Biochemist: The target is a bacterial peptidase S24/S26A/S26B/S26C domain-containing protein.

Target sequence: MAGITLEDLGFCEISLDEVEVPLLGVVQAGAPIEAVAESRTVSIPQDMLGRYRTFALEVKGDSMIEENIRPGDVIVVEERHTAENGQTVVALINESDVTLKKFYLEPDHIRLEPANPAMDPIVLRHEQVRVLGVVAGLIRHYRRH

Starting minibinder: GEIYYAPVEVKLKDKKTGKVLQTINYYFAFDDENDMLKLIRLLKKNADTFDGFKKSIKEFEAQ

Predicted complex (target, then binder):
Amino acid sequence: MAGITLEDLGFCEISLDEVEVPLLGVVQAGAPIEAVAESRTVSIPQDMLGRYRTFALEVKGDSMIEENIRPGDVIVVEERHTAENGQTVVALINESDVTLKKFYLEPDHIRLEPANPAMDPIVLRHEQVRVLGVVAGLIRHYRRH
Amino acid sequence: GEIYYAPVEVKLKDKKTGKVLQTINYYFAFDDENDMLKLIRLLKKNADTFDGFKKSIKEFEAQ
């Protein structure tokens, strides 16, 4: 399914060029979560921004664990209204439930597939799914206290 | 305290077509520079595949 190449292991000790983006809530993969608009922001390195509007979410749950997206990660999402098959997206189901899944557009339906063998795909009519964006980045903190 | 970042670009490719489906830029953030360097060393040792990338993360976290 996926082949991965590591290119350019760069180091960014402190980014003086950080920008703040909206932190829109917590994504609980594999279960509906309430999307919570928060007034908070999170600082991200500016070079994580591309040509799209960007927002961030904190991951809660493990539906994408096989794609190395874990609870506690802050995902950086490029705002998009469409996605290509196999992309990891943030999507809104029935205008109410936010989910993090692999996106597949099929002739009669949309399939939202977890990257977790313990979880089942969600199959929905096209009108039940609104893509909010495509995952483009991820921040994972390792703290020593 | 200072935050140290190890940025890693991960390109997910379709095995059948070789097309890059998605690029995910991981920023691993540390409050200890030595921890950052440990992860970087593991990644350089193992990470020419996604499985190696995941294994390096798992090995680092097990320490």
């Amino acid at each position: 399914m996926a082949g991965i190449t590591l290119e350019d292991l760069g180091f960014c000790e402190i980014s003086l060029d950080e920008v703040e983006v909206p932190l829109l809530g917590v994504v609980q993969a594999g279960a509906p979560i309430e999307a919570v608009a928060e007034s908070r922001t999170v600082s991200i390195p500016q070079d994580m921004l591309g040509r799209y509007r960007t927002f961030a979410l904190e991951v809660k749950g493990d539906s994408m664990i096989e794609e190395n997206i874990r609870p506690g990660d802050v995902i950086v999402v490029e705002e998009r209204h469409t996605a290509e098959n196999g992309q990891t997206v943030v999507a809104l189901i029935n205008e109410s439930d936010v989910t993090l899944k692999k996106f597949y557009l099929e002739p009669d339906h949309i399939r939202l597939e977890p990257a977790n063998p313990a979880m089942d795909p969600i199959v929905l009519r096209h009108e039940q799914v609104r893509v909010l964006g495509v995952v483009a980045g991820l921040i994972r903190h390792y703290r020593r206290h | 305290g200072e935050i140290y970042y190890a940025p890693v670009e991960v390109k997910l490719k379709d095995k059948k077509t070789g097309k890059v489906l998605q690029t995910i830029n991981y920023y691993f953030a540390f409050d200890d520079e030595n921890d950052m360097l440990k992860l970087i060393r593991l990644l350089k040792k193992n990470a020419d595949t996604f499985d190696g990338f995941k294994k390096s993360i798992k090995e680092f976290e097990a320490q």

Structural biologist: All structures and binding outcomes here are computed predictions, not experimental measurements.

Biochemist: The first design is Lys11Asp + Lys15Arg. Binder Lys11 grazes target Gly3, Thr5 and Glu7, and Lys15 grazes Ala2. What happens?

Structural biologist: It is predicted to bind worse, so the start remains the parent sequence. Asp11 forms a backbone hydrogen bond with target Thr5, and Arg15 contacts Met1 and Ala2. Repulsion between Asp11 and target Glu7 may outweigh those gains.

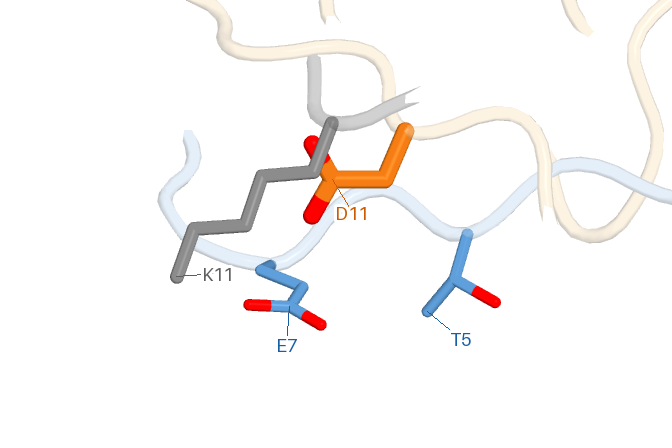
Lys11Asp, with the old side chain gray, the new one orange, and target Thr5 and Glu7 blue. Here and below, any dashes link polar atoms that lie close in one sampled model; some don't hold up in repeat predictions, and the text doesn't count them.

Biochemist: What about Tyr5Arg + Lys11Arg, both on the binder's first strand? Tyr5 lightly touches target Cys12 and Glu18.

Structural biologist: Predicted binding is essentially unchanged. Arg5 forms a salt bridge with target Glu18, while Arg11 finds no steady partner. Binder Tyr26 loses contact with target Asn68, possibly offsetting the bridge.

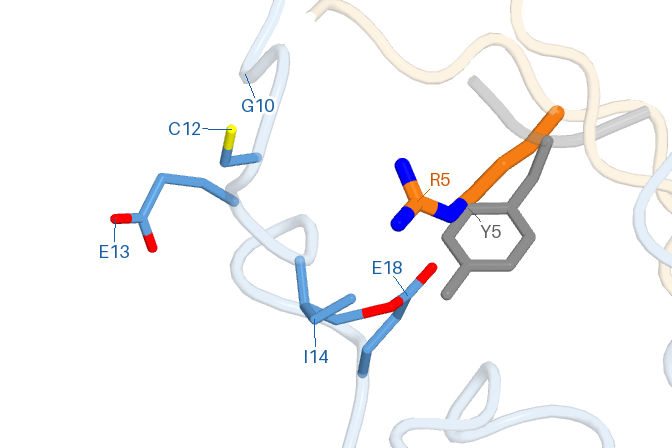
Tyr5Arg beside target Cys12, Ile14 and Glu18.

Biochemist: And Val10Tyr + Ala29Thr? Val10 brushes target Leu6, while Ala29 pairs its backbone with target Arg140 and Tyr142 and touches His141.

Structural biologist: The modelled interaction stays about the same. Tyr10 rests against target Leu6 and Leu9, and Thr29 keeps the pairing while hydrogen-bonding to His141. Binder Asp31 loses contacts with target Arg143 and Arg144, so gains and losses may cancel.

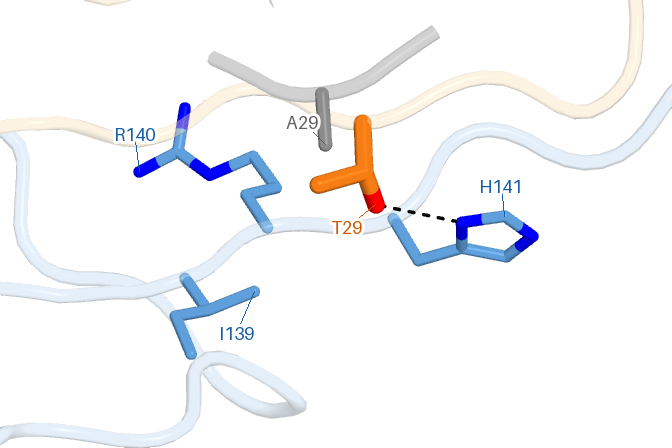
Ala29Thr with target Ile139, Arg140 and His141.

Biochemist: Ala47Phe + Phe50Tyr changes a binder loop, where Ala47 grazes target Leu6 and Phe50 contacts Ile4 and Glu67. What follows?

Structural biologist: Predicted binding is about level. Phe47 reaches target Ile4, Thr5 and Leu6, and Tyr50 adds a hydrogen bond to Glu67's backbone. Binder Lys54 loses its bond to target Glu66's backbone, perhaps balancing that.

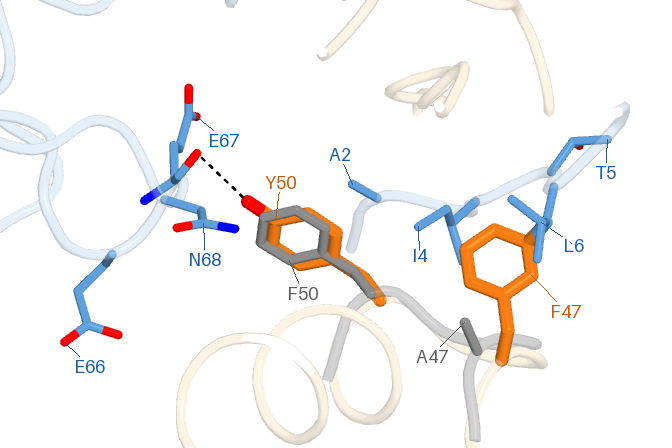
Ala47Phe + Phe50Tyr near target Ile4, Leu6 and Glu67.

Biochemist: How does Leu12Thr + Phe30Tyr fare? Leu12 lies against target Ile4, and Phe30 against target Tyr142.

Structural biologist: It is expected to be a much weaker binder. No reliable bound arrangement emerges, so its contacts are unknown. Both swaps add polarity at hydrophobic contacts, and either could be responsible.

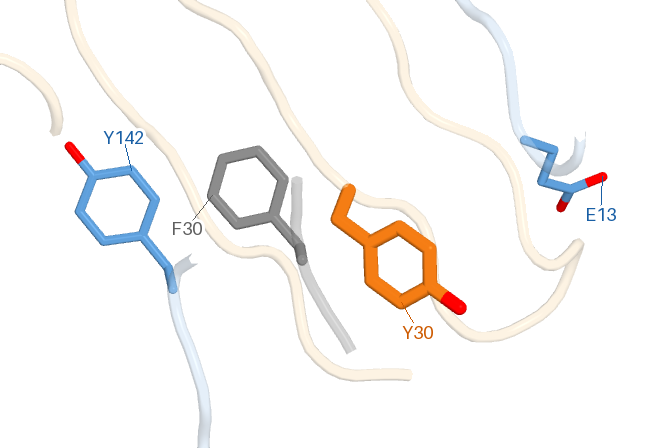
Phe30Tyr overlaid on the parent's pose, near target Glu13 and Tyr142.

Biochemist: Next is Tyr4Arg + Phe60Asp. Tyr4 has no steady target contact, while Phe60, on the binder's second helix, touches target Tyr142.

Structural biologist: The modelled interaction gets far weaker, and the binder shifts. Arg4 forms a salt bridge with target Glu13, while Asp60 bridges to Arg144 and hydrogen-bonds to Tyr142. These polar contacts may be poor substitutes for aromatic packing on Tyr142, which binder Phe28 also loses.

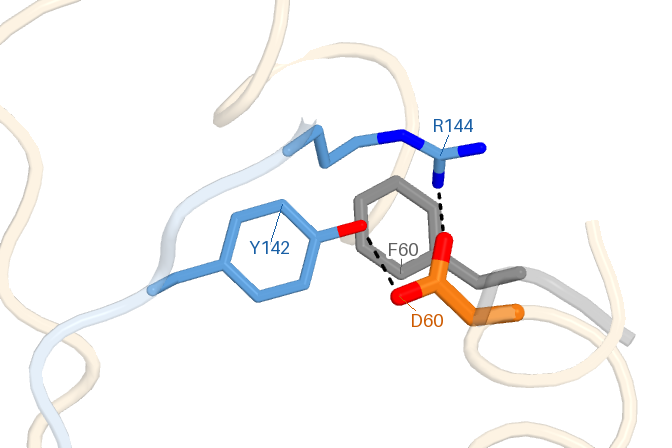
Phe60Asp beside target Tyr142 and Arg144.

Biochemist: What of Glu2Lys + Phe50Pro? Glu2 has no regular target partner, and Phe50 sits against target Ile4 and Glu67.

Structural biologist: This design is predicted to bind better and becomes the parent sequence. Lys2 only grazes target Ser15, Pro50 makes no steady contact, and binder Ile24 gains target Val135. The contacts hardly explain it; proline might stiffen the loop, or the charge reversal might help.

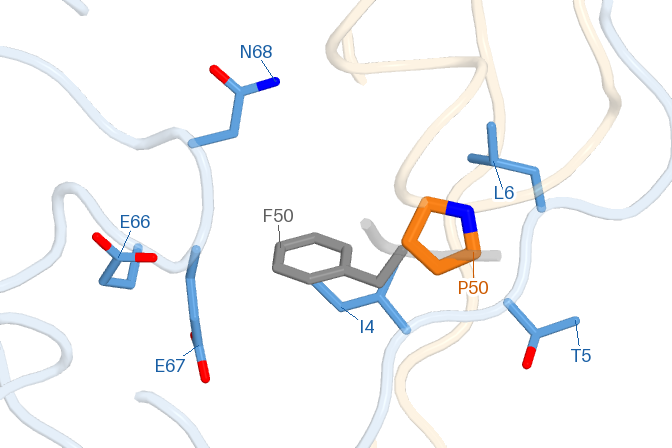
Phe50Pro near target Ile4, Glu67 and Asn68.

Biochemist: And Asn25Pro + Met36Arg? On the binder's second strand, Asn25 makes backbone hydrogen bonds with target Ala136 and Leu138. Met36 has no lasting target contact.

Structural biologist: Predicted binding is improved, and both swaps join the parent sequence. Pro25, lacking a backbone NH, gives up target Ala136 but keeps the Leu138 bond and settles against Gly137. Its ring may hold the strand in a suitable shape, though Arg36 could contribute without any steady contact.

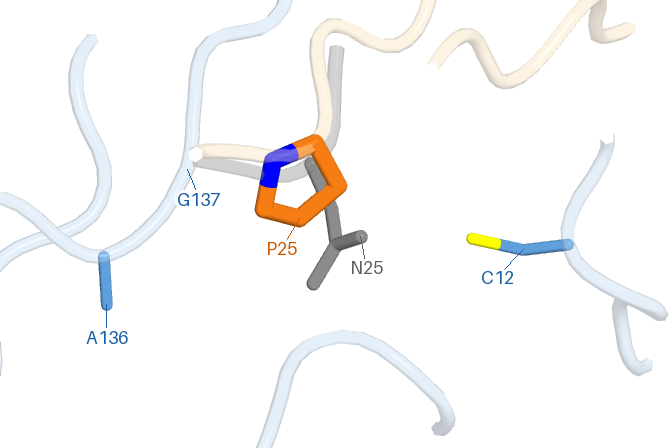
Asn25Pro with target Cys12, Ala136 and Gly137.

Biochemist: Then comes Leu12Phe + Tyr26Phe. Leu12 now touches target Glu67. Tyr26 hydrogen-bonds to that residue's backbone and lies against target Asn68 and Leu138.

Structural biologist: It is predicted to bind far worse. Phe12 contacts target Ala2 and Asn68, while Phe26 retains only Leu138. Losing the tyrosine hydroxyl, and with it the hydrogen bond, is a likely cause.

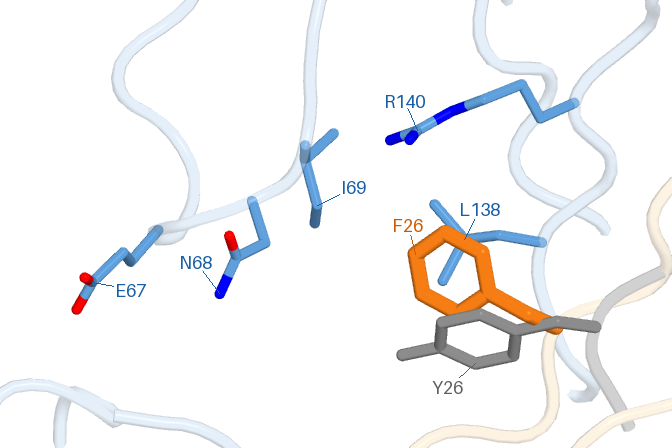
Tyr26Phe beside target Glu67, Asn68 and Leu138.

Biochemist: What about Tyr26Phe + Asp48Phe? It changes the same tyrosine, plus a loop residue with no steady target contact.

Structural biologist: Again, predicted binding is greatly reduced. Phe26 keeps only target Leu138, and Phe48 finds no partner. The shared swap strengthens the suspicion that the hydroxyl matters.

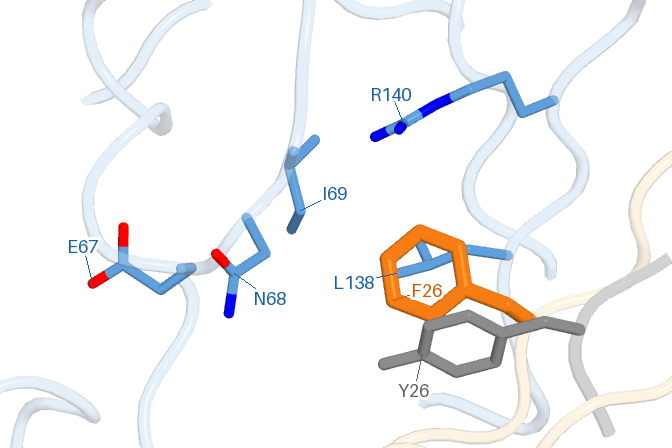
Tyr26Phe among target Glu67, Asn68, Ile69 and Leu138.

Biochemist: And Leu12Phe + Asp51Glu? Leu12 rests on target Glu67, while Asp51 brushes target Met1 and Ala2.

Structural biologist: The modelled interaction is about the same, so the parent sequence stays. Phe12 touches target Ala2 and Glu67, and Glu51 has no steady contact. Phe12 seems tolerated, which further implicates Tyr26Phe in their earlier pairing.

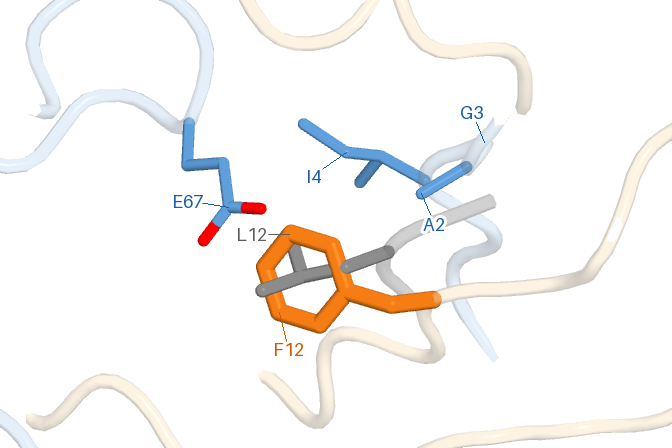
Leu12Phe near target Ala2, Ile4 and Glu67.

Biochemist: How about Phe28Tyr + Phe53Tyr? Phe28 contacts target Arg140 and Tyr142, and Phe53 contacts target Ile4 and Asn68.

Structural biologist: This is expected to be a far weaker binder, and it cannot be placed reliably on the target. An added hydroxyl might crowd either site or be buried without a partner.

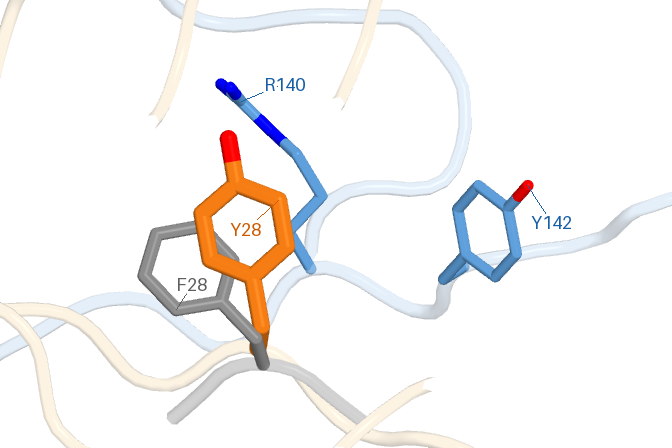
Phe28Tyr beside target Arg140 and Tyr142.

Biochemist: What does Lys11Arg + Tyr27Phe do? Lys11 grazes target Gly3 and Glu7. Tyr27 touches target Ile14, Pro45 and Met48, and pairs its backbone with Leu138 and Arg140.

Structural biologist: Predicted binding is sharply reduced. Arg11 gains a salt bridge with target Glu7, while Phe27 keeps the pairing and trades target Ile14 for Ile139. Lys11Arg was tolerated in an earlier combination, so Tyr27Phe is the likelier cause, although the contacts don't explain so large a drop.

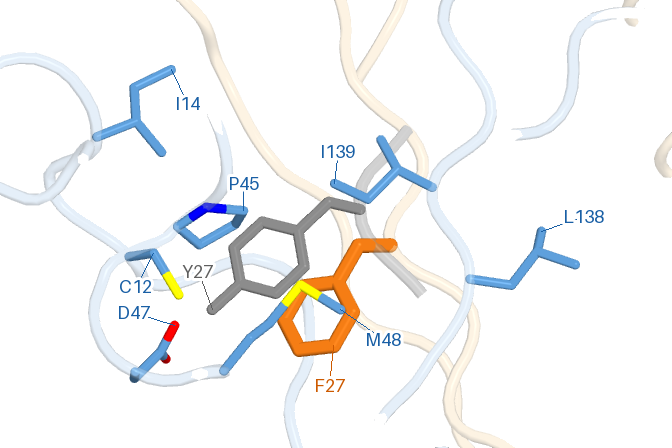
Tyr27Phe with target Ile14, Pro45, Met48 and Ile139.

Biochemist: And Tyr26Phe + Leu43Ala? Tyr26 bonds to target Glu67, while Leu43, on the binder's first helix, has no steady target contact.

Structural biologist: It is predicted to bind much worse, with no dependable pose. That fits the other Tyr26Phe designs, though shortening Leu43 might also loosen the binder's fold.

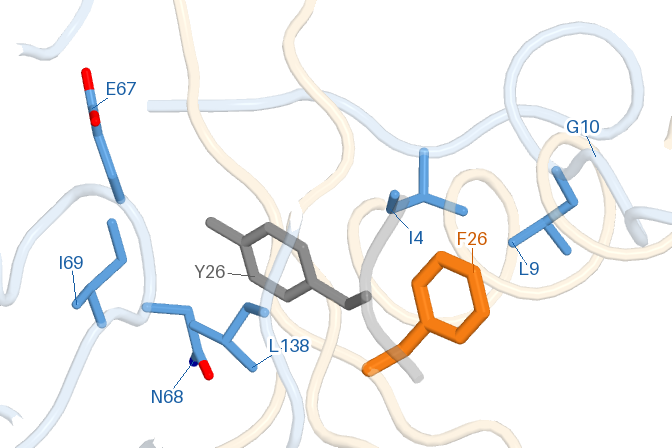
Tyr26Phe overlaid on the parent's pose, near target Glu67, Asn68 and Leu138.

Biochemist: In Phe30Met + Phe60Arg, both original rings lean on target Tyr142. What is the result?

Structural biologist: The modelled interaction gets much weaker, and the binder's placement is uncertain. Together with the earlier designs carrying Tyr30 or Asp60, this suggests that Tyr142 favors nonpolar rings as neighbors, though no swap is tested alone.

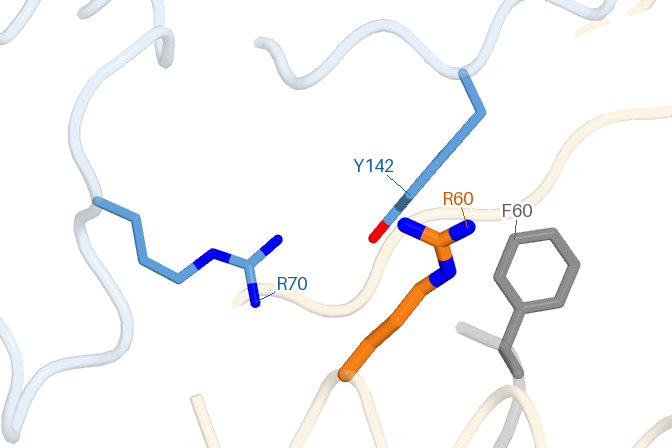
Phe60Arg overlaid on the parent's pose, near target Arg70 and Tyr142.

Biochemist: What about Ile24Val + Tyr27Trp? Ile24 touches target Gly137, and Tyr27 lies among target Ile14, Pro45 and Met48.

Structural biologist: Predicted binding is reduced. Both positions keep their contacts, and Trp27 adds target Asp47, so the contacts offer no clear explanation. The larger ring may fit less well, or valine may bury less surface.

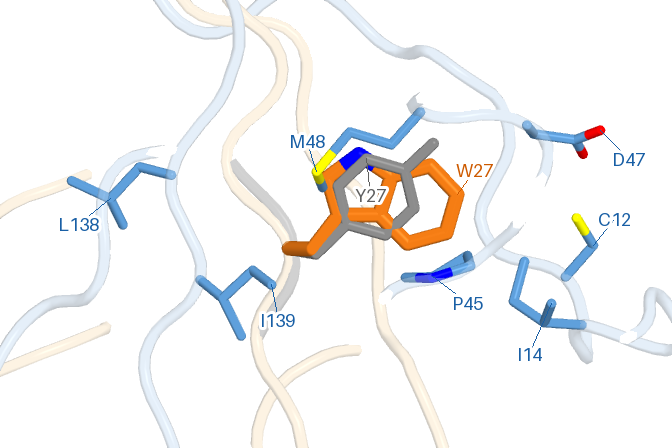
Tyr27Trp among target Ile14, Pro45, Asp47 and Met48.

Biochemist: Which design is best overall?

Structural biologist: The one carrying Glu2Lys + Asn25Pro + Met36Arg + Phe50Pro. It is predicted to bind far better than the start, with a confidently modelled interface.

Final sequence: GKIYYAPVEVKLKDKKTGKVLQTIPYYFAFDDENDRLKLIRLLKKNADTPDGFKKSIKEFEAQ

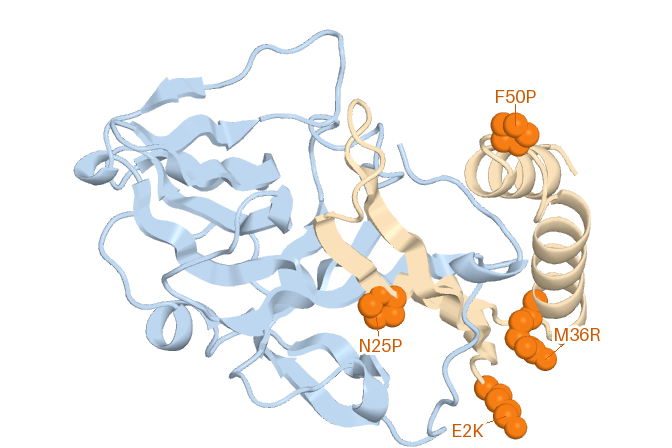
The final complex, with the target pale blue, the binder pale orange and the changed side chains as orange spheres.

Biochemist: So what does this target want from a binder?

Structural biologist: The predictions favor a strand whose positions 25, 27 and 29 pair with the backbone of target Leu138, Arg140 and Tyr142. Along it, they favor Tyr26 for its bond to target Glu67, and Tyr27 against target Ile14, Pro45 and Met48. Binder phenylalanines 28, 30 and 60 surround target Tyr142. Nearby, binder Asp32 and Asp35 form salt bridges with target Arg144, as binder Glu61 does with target Arg70.

They also favor Pro25 together with Arg36, and Pro50 together with Lys2. They argue against removing the hydroxyl at 26, replacing Tyr27, putting more polar groups in place of those phenylalanines, or placing an acid beside target Glu7. Because the swaps come in pairs, each single-position preference remains an inference.